# Fitting a nanobody to a polar surface on a RidA family protein

A surface rich in charged and polar side chains poses a chemical problem: water already solvates it well, and a binder must compensate for the water it displaces. The site considered here, on a RidA family protein from an Acidobacteriota bacterium, mixes glutamates, arginines and lysine with a few small nonpolar residues, spread over helices and loops. The binder is a nanobody (VHH).

Target sequence: MFSSTVTHGGLVYVSGKGEHGPGDISAHTVSVLNQIEAELKKAGSSMDKVLKVNVYLHDIKDYAAMNEVYRGRFGSRPPVRTTIATYGGIPGSSLVEIDAIAAL

Starting nanobody: EVQLVESGGGLVQPGGSLRLSCAASGYSVSKLFVGWYRQAPGKGREFVAAINTKGSTFYADSVKGRFTISRDNSKNTVYLQMNSLRAEDTAVYYCAAFDPKTSDDYYWGQGTQVTVSS

Predicted complex (target, then binder):
Amino acid sequence: MFSSTVTHGGLVYVSGKGEHGPGDISAHTVSVLNQIEAELKKAGSSMDKVLKVNVYLHDIKDYAAMNEVYRGRFGSRPPVRTTIATYGGIPGSSLVEIDAIAAL
Amino acid sequence: EVQLVESGGGLVQPGGSLRLSCAASGYSVSKLFVGWYRQAPGKGREFVAAINTKGSTFYADSVKGRFTISRDNSKNTVYLQMNSLRAEDTAVYYCAAFDPKTSDDYYWGQGTQVTVSS
Repeated sequence: MFSSTVTHGGLVYVSGKGEHGPGDISAHTVSVLNQIEAELKKAGSSMDKVLKVNVYLHDIKDYAAMNEVYRGRFGSRPPVRTTIATYGGIPGSSLVEIDAIAAL
Repeated sequence: EVQLVESGGGLVQPGGSLRLSCAASGYSVSKLFVGWYRQAPGKGREFVAAINTKGSTFYADSVKGRFTISRDNSKNTVYLQMNSLRAEDTAVYYCAAFDPKTSDDYYWGQGTQVTVSS
């Protein structure tokens, strides 16, 4: 197993969040981003303090729809980001998984 | 160019309701991804709700079940119906939109103040 969050050296590391319930890529992306926001708040951080994001897509064709919902969620100075589509899928029926590193 | 004007904010008691309006001009609202964000004093701007061009709606967990976003294309306006208001909903509410078929940044409204207080 793994931790949901780890805080060390002024940074918060948020484990990958997915959505295993029904919905399209837009619904899954909102759910995942809401989960990340909740973890950051619990740790004393916020979405506008995120430094790095990794986005994992089940299907690269979902890139534009994911970005539509992603846009603006991290404030006016968005974090650096890597986005890839996975071979073989994401655990469960998740269409997207996102992890984050934030400052405190 | 897209211009967004929010209205409908005000002072309301806990448990009360307000409806915010975001009137768009210079572009058809049916072609826009439209969102509501809010900012409380001393906090970052946080996502509240959004509606995409297909009419699908999305909500922050803190407002799901209490707030409803909708669109009226004939009035070129997006609404945020806010029910069961709580003190923690006090914030300036901003409408923001972009055309998902272009690379344009978000267009932002000026904001409307919502205050929930006894």

All structures and binding effects described here are predicted by computation, not measured in a laboratory. Residues are numbered sequentially along each chain, not by an antibody numbering scheme.

At the start, the nanobody's CDR1 meets target E68 and V69, its CDR2 lies along target S26, A27, V30 and N34, and its CDR3 reaches target E68, R71 and G72. Framework residues also take part, including E46, which forms a salt bridge with target K41. Each variant is made from the best design so far and compared with it.

## 1. Position 100 in CDR3

Changing P to E at position 100 is predicted to diminish binding sharply. The proline rests against target E68, whereas the glutamate variant has no reliable modelled placement on the target. Proline restricts backbone rotation, so its removal may loosen the loop. The starting design is retained.

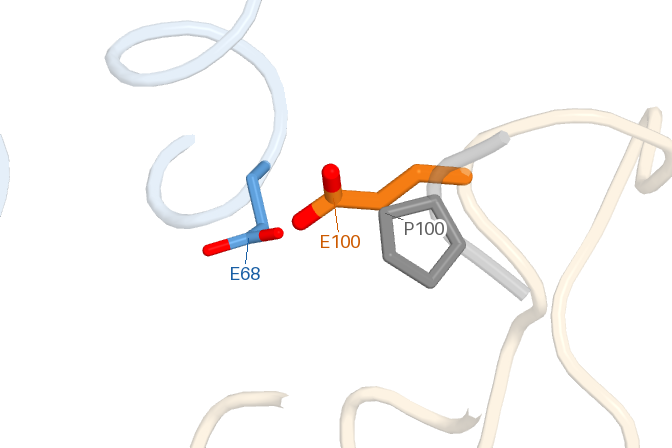
P to E at position 100, overlaid on the earlier design's pose, with the old side chain in gray, the new one in orange and target E68 in blue. The close-ups each come from a single predicted structure, whose polar contacts are dashed; the text counts only contacts that most of the models share.

## 2. Position 100 in CDR3

With P to K at position 100, the predicted effect is strongly negative. Lysine could in principle pair with target E68, the proline's neighbor, yet the complex cannot be modelled with confidence. Since both charges fare badly, the loss of proline is a likelier cause than electrostatics. The proline stays.

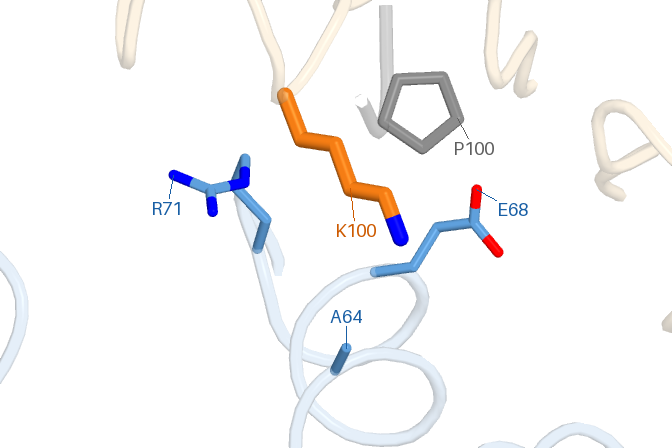
P to K at position 100, with target A64, E68 and R71.

## 3. Position 103 in CDR3

The change S to Q at position 103 is predicted to strengthen binding. Serine and glutamine both only graze target R71. The longer amide is chemically compatible with this polar edge, but the contacts do not explain the gain. Q103 is carried forward.

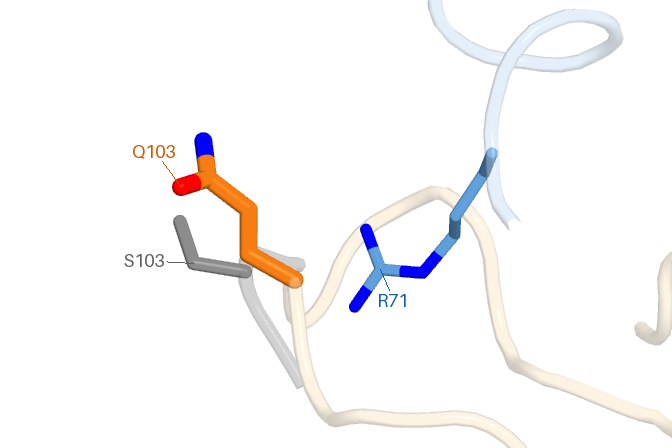
S to Q at position 103, with target R71.

## 4. Position 100 in CDR3

A variant with P to N at position 100 is predicted to bind far more weakly. In the best design so far, the proline only brushes target E68, but with asparagine the binding arrangement becomes uncertain. The cost of this neutral replacement suggests that proline matters more for loop shape than for direct contact. The change is dropped.

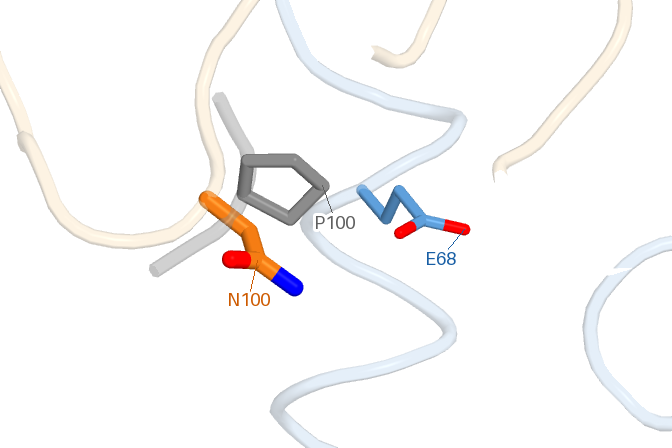
N in place of P at position 100, overlaid on the earlier pose near target E68.

## 5. Position 106 in CDR3

Changing Y to L at position 106 is computed to be highly unfavorable. The tyrosine lies against target R71 and G72 and hydrogen-bonds to the R71 backbone. Leucine has neither ring nor hydroxyl, and its variant yields no dependable complex, so it is unclear whether the lost contacts or leucine's own shape is responsible. Tyrosine is retained.

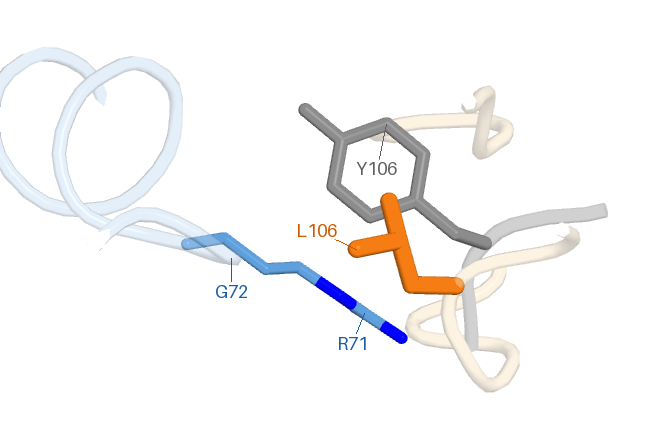
Y to L at position 106, with target R71 and G72.

## 6. Position 105 in CDR3

The change D to N at position 105 is predicted to weaken binding greatly. The aspartate makes only marginal contact with target R71, yet the similarly sized amide leaves the nanobody's placement unresolved. The negative charge may attract the arginine from a distance or support the loop, though the contacts establish neither. D105 stays.

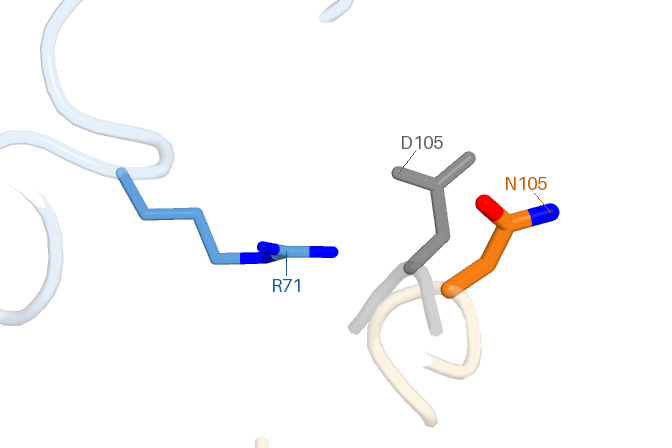
D to N at position 105, overlaid on the earlier pose beside target R71.

## 7. Position 100 in CDR3

For P to F at position 100, the predicted effect is severely negative. A large ring replaces the proline's light touch on target E68, and no trustworthy arrangement emerges. Acidic, basic, amide and aromatic replacements now share this outcome, which points to proline's backbone constraint. The change is discarded.

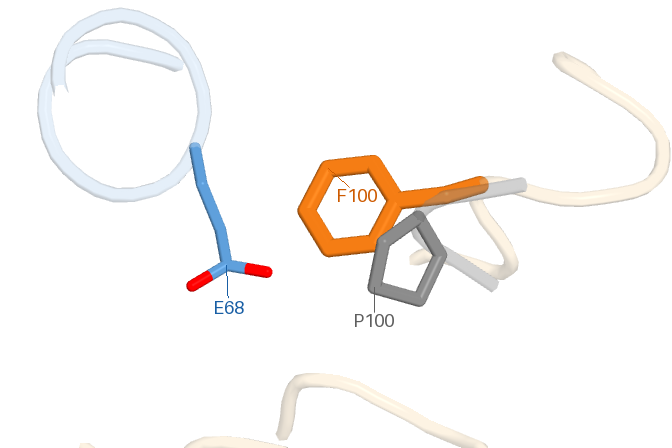
P to F at position 100, overlaid on the earlier pose with target E68.

## 8. Position 33 in CDR1

Changing F to L at position 33 is predicted to diminish binding greatly. The phenylalanine sits against target E68 and V69, while the leucine variant cannot be placed reliably. Leucine is also hydrophobic, so the ring's size or flat face probably matters. F33 is kept.

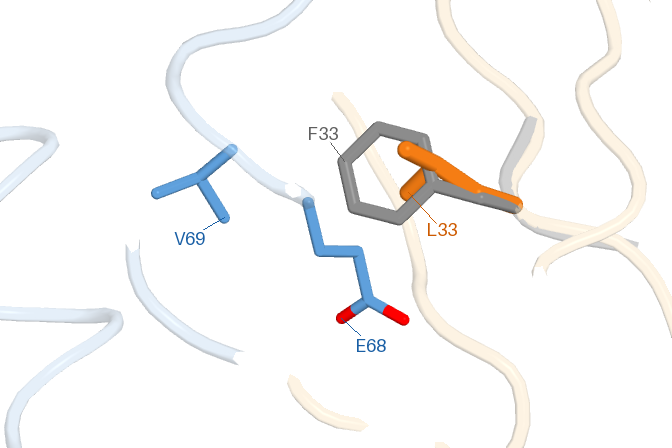
F to L at position 33, overlaid on the earlier pose with target E68 and V69.

## 9. Position 33 in CDR1

The variant with F to N at position 33 is predicted to bind much more weakly. Asparagine could offer target E68 a hydrogen bond, but the modelled complex is too uncertain to show one. A short amide probably cannot cover E68 and V69 as the ring does. The best design so far is unchanged.

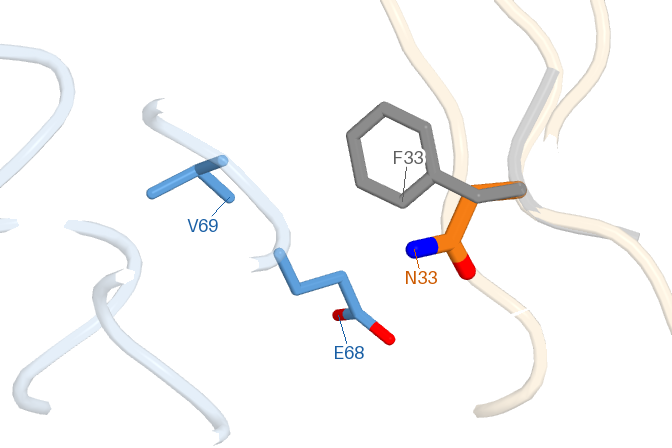
N in place of F at position 33, overlaid on the earlier pose near target E68 and V69.

## 10. Position 59 in CDR2

The change Y to F at position 59 is computed to be favorable. Both residues hydrogen-bond to target N34 through their backbone, so removing the hydroxyl leaves that link intact. The side chain lies away from the target, and the contacts give no reason for the gain. F59 joins Q103 in the best design so far.

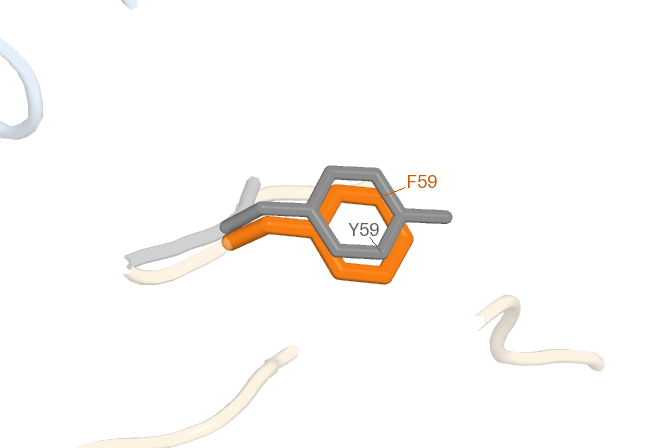
Y to F at position 59, with no target residue near enough to be shown.

## 11. Position 58 in CDR2

Changing F to W at position 58 is predicted to weaken binding. Either ring lies across target S26, V30 and V69, but in this variant nanobody D61 no longer nestles against target N34. The larger indole may shift the neighboring interface in this design. Phenylalanine is retained.

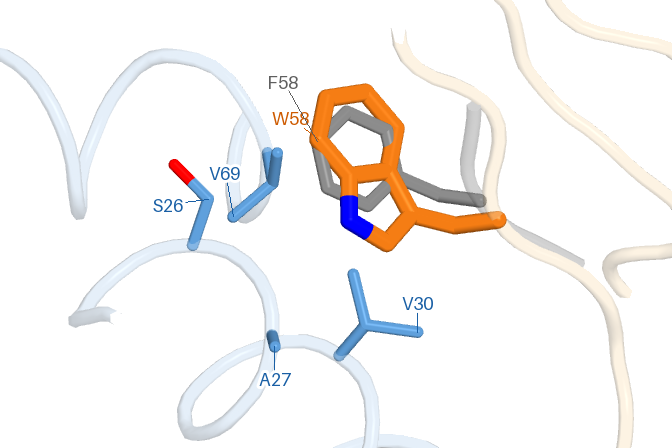
F to W at position 58, with target S26, A27, V30 and V69.

## 12. Position 58 in CDR2

With F to I at position 58, the predicted effect is strongly negative. The phenyl ring spans target S26, V30 and V69, whereas isoleucine gives no well-defined complex. A compact, branched side chain may be unable to bridge these residues, even though its hydrophobicity suits the valines. The change is dropped.

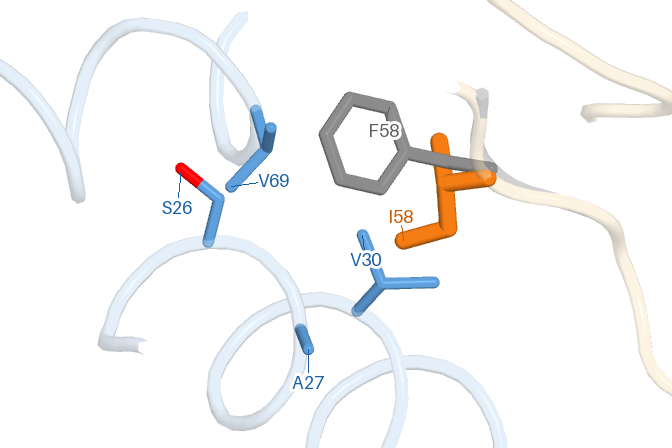
F to I at position 58, overlaid on the earlier pose with target S26, A27, V30 and V69.

## 13. Position 106 in CDR3

The change Y to V at position 106 is predicted to boost binding. Where tyrosine presses against target R71 and G72, valine only skims them, and contacts rearrange elsewhere. Nanobody Y37 shifts from target G72 to R73, the backbone of nanobody F47 gains a hydrogen bond to target E37, and that of nanobody T102 gains one to target R71. Nanobody E46 loses its close like-charge approach to target E37, while nanobody D61 gives up its hydrogen bond to target N34.

A short side chain may let the nanobody settle differently, in a way the longer leucine does not. That inference is tentative, because the leucine variant also differs at position 59. V106 is carried forward.

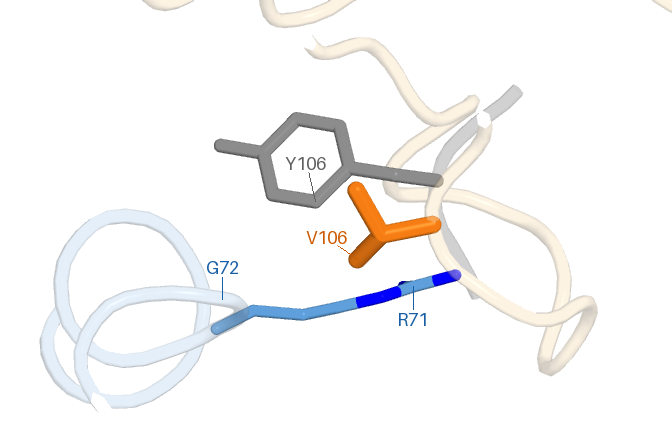
Y to V at position 106, with target R71 and G72.

## 14. Position 98 in CDR3

Changing F to L at position 98 is computed to be very unfavorable. The phenylalanine lies against target R71, and with leucine the nanobody has no convincing placement. Flat rings make good partners for arginine, an advantage that an aliphatic side chain probably cannot reproduce. F98 stays.

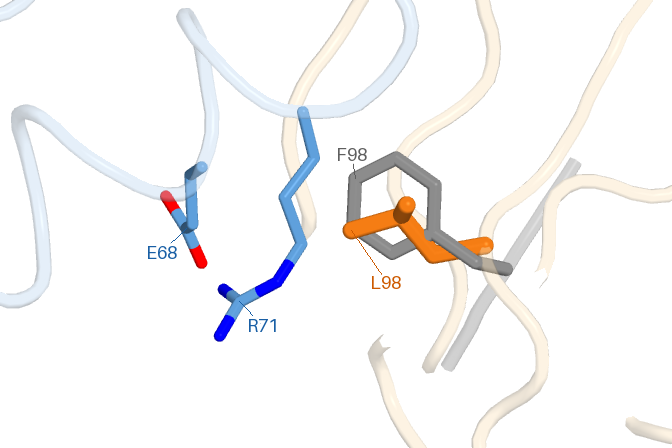
F to L at position 98, with target E68 and R71.

## 15. Position 58 in CDR2

A variant with F to T at position 58 is predicted to bind far more weakly. The ring's coverage of target S26, V30 and V69 gives way to an uncertain complex. Threonine is small and branched near the backbone, and as with isoleucine, insufficient reach is a plausible explanation. The change is discarded.

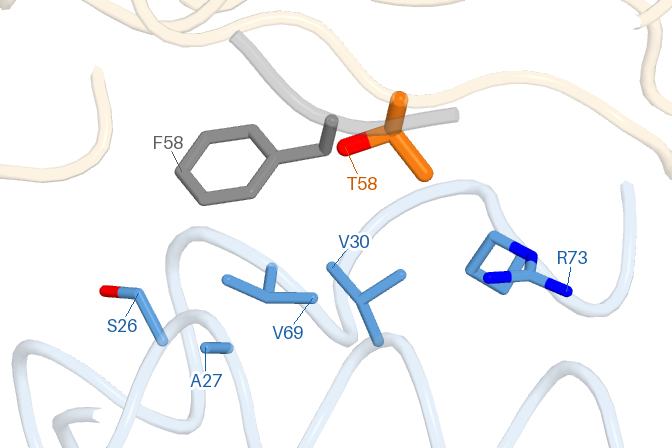
F to T at position 58, with target S26, A27, V30, V69 and R73.

## 16. Position 98 in CDR3

The change F to H at position 98 is predicted to leave binding about the same. Histidine keeps the contact with target R71, adds one with target E68 and hydrogen-bonds to the E68 backbone. Nanobody P100 also settles against E68. However, nanobody F58 loses contact with target V69, and nanobody D104 loses its backbone hydrogen bond to R71. Gains and losses appear to cancel, and the result supports a preference for a flat ring here. Phenylalanine is retained.

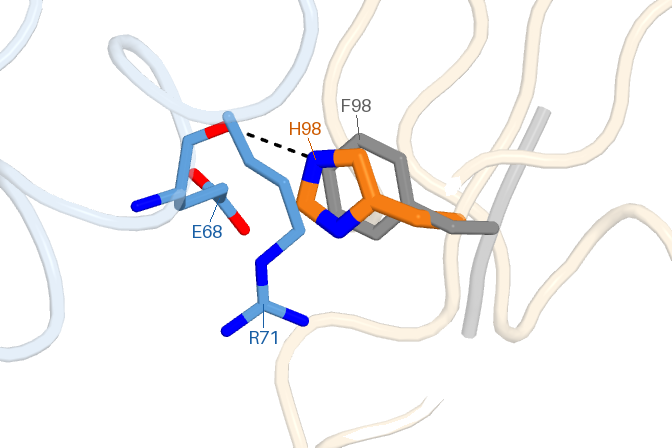
F to H at position 98, with target E68 and R71.

## 17. Position 58 in CDR2

Changing F to W at position 58, now in the design containing V106, is predicted to strengthen binding. The indole covers the same target residues as the phenyl ring, S26, V30 and V69, and nanobody N52 gains a hydrogen bond to target E68.

This change is computed to be unfavorable in variant 11, whose sequence differs only in having tyrosine at position 106. The rearrangement that accompanies valine may let the interface accommodate the larger ring. W58 is carried forward.

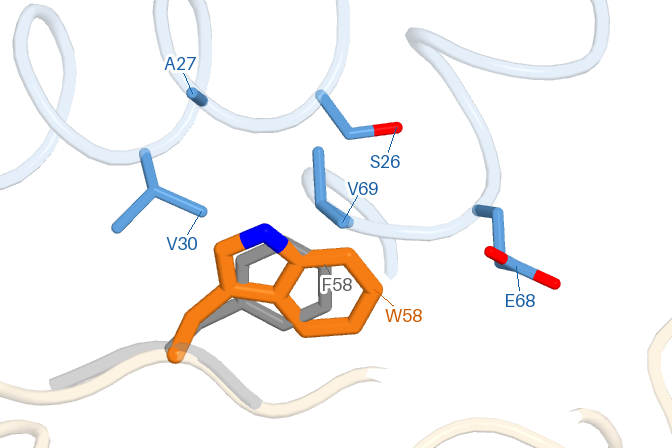
F to W at position 58, with target S26, A27, V30, E68 and V69.

## 18. Position 98 in CDR3

For F to L at position 98, now alongside W58, the predicted effect is strongly negative. Removing the ring that lies against target R71 again leaves no reliable complex. The preference for an aromatic residue thus appears to hold with either ring at position 58. F98 is kept.

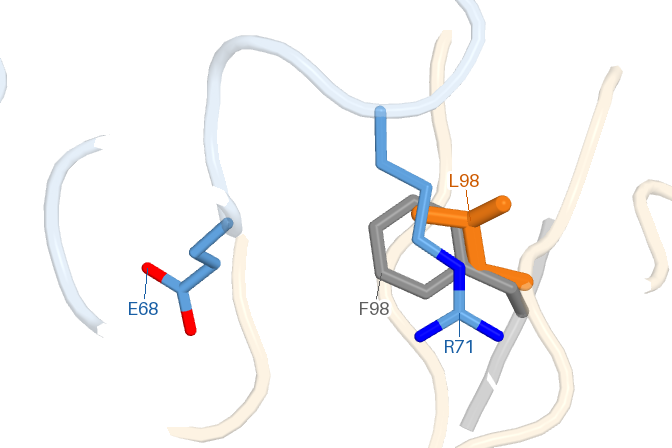
F to L at position 98, overlaid on the earlier pose with target E68 and R71.

## 19. Position 33 in CDR1

The change F to Q at position 33 is predicted to diminish binding sharply. Glutamine stays against target E68 and hydrogen-bonds to its backbone, but loses the ring's contact with target V69. Nanobody N52 and W58 gain contact with E68, while W58 leaves target S26. Nanobody Y37 slips from target R73 to G72, and nanobody F47 loses its backbone hydrogen bond to target E37. The new hydrogen bond apparently cannot replace a ring that helps seat the whole interface. F33 stays.

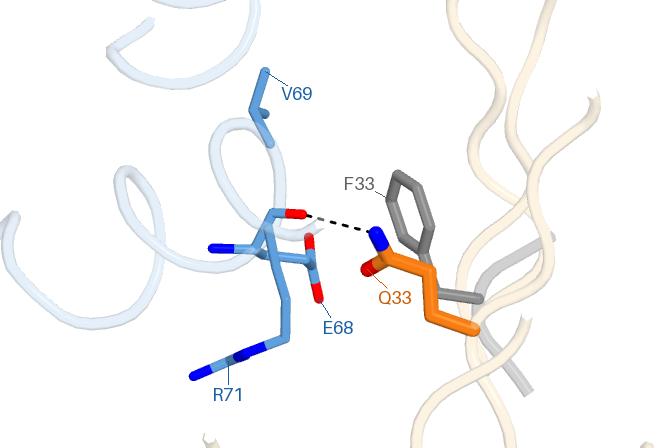
F to Q at position 33, with target E68, V69 and R71.

## The resulting design

The best design overall is variant 17, which combines F to W at position 58, Y to F at position 59, S to Q at position 103 and Y to V at position 106. It is predicted to bind far more tightly than the starting nanobody, and its interface is modelled with confidence.

Final nanobody: EVQLVESGGGLVQPGGSLRLSCAASGYSVSKLFVGWYRQAPGKGREFVAAINTKGSTWFADSVKGRFTISRDNSKNTVYLQMNSLRAEDTAVYYCAAFDPKTQDDVYWGQGTQVTVSS

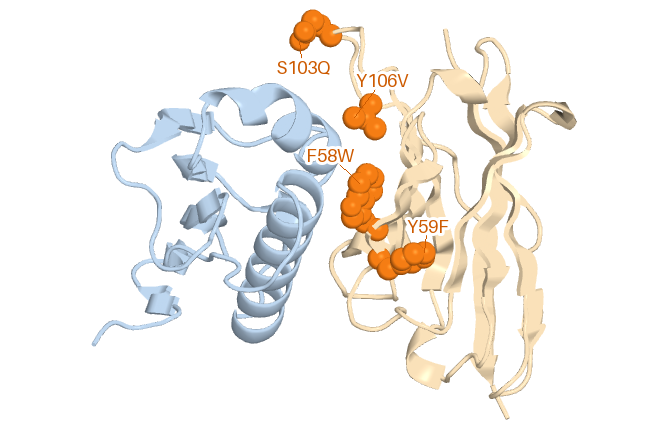
The whole final complex, with the target in pale blue, the nanobody in pale orange and the side chains that differ from the start as orange spheres.

## What this target asks of a binder

The predictions favor aromatic rings at three nanobody positions. Phenylalanine at 33 covers target E68 and V69. A large ring at 58 spans target S26, V30 and V69, with tryptophan preferred when position 106 is valine. Phenylalanine at 98 lies against target R71, and histidine serves about equally well.

Polar contacts surround these rings, many made by the main chain. The backbones of nanobody F47 and F59 hydrogen-bond to target E37 and N34, respectively, and those of nanobody T102 and D104 to target R71. Among the nanobody's side chains, N52 bonds to target E68, E46 pairs with target K41, and Y37 bonds to the backbone of target G72 while joining F47 against target R73.

In CDR3, the predictions favor keeping P100 and D105 despite their limited contacts, and placing valine rather than tyrosine or leucine at 106. They also favor Q103 in that loop and F59 in CDR2, for reasons the contacts do not reveal. They argue against replacing the rings at 33, 58 and 98 with nonaromatic side chains, even hydrophobic ones, and against giving up proline's constraint or the charge at 105 for a side chain that merely looks complementary to its neighbor on the target.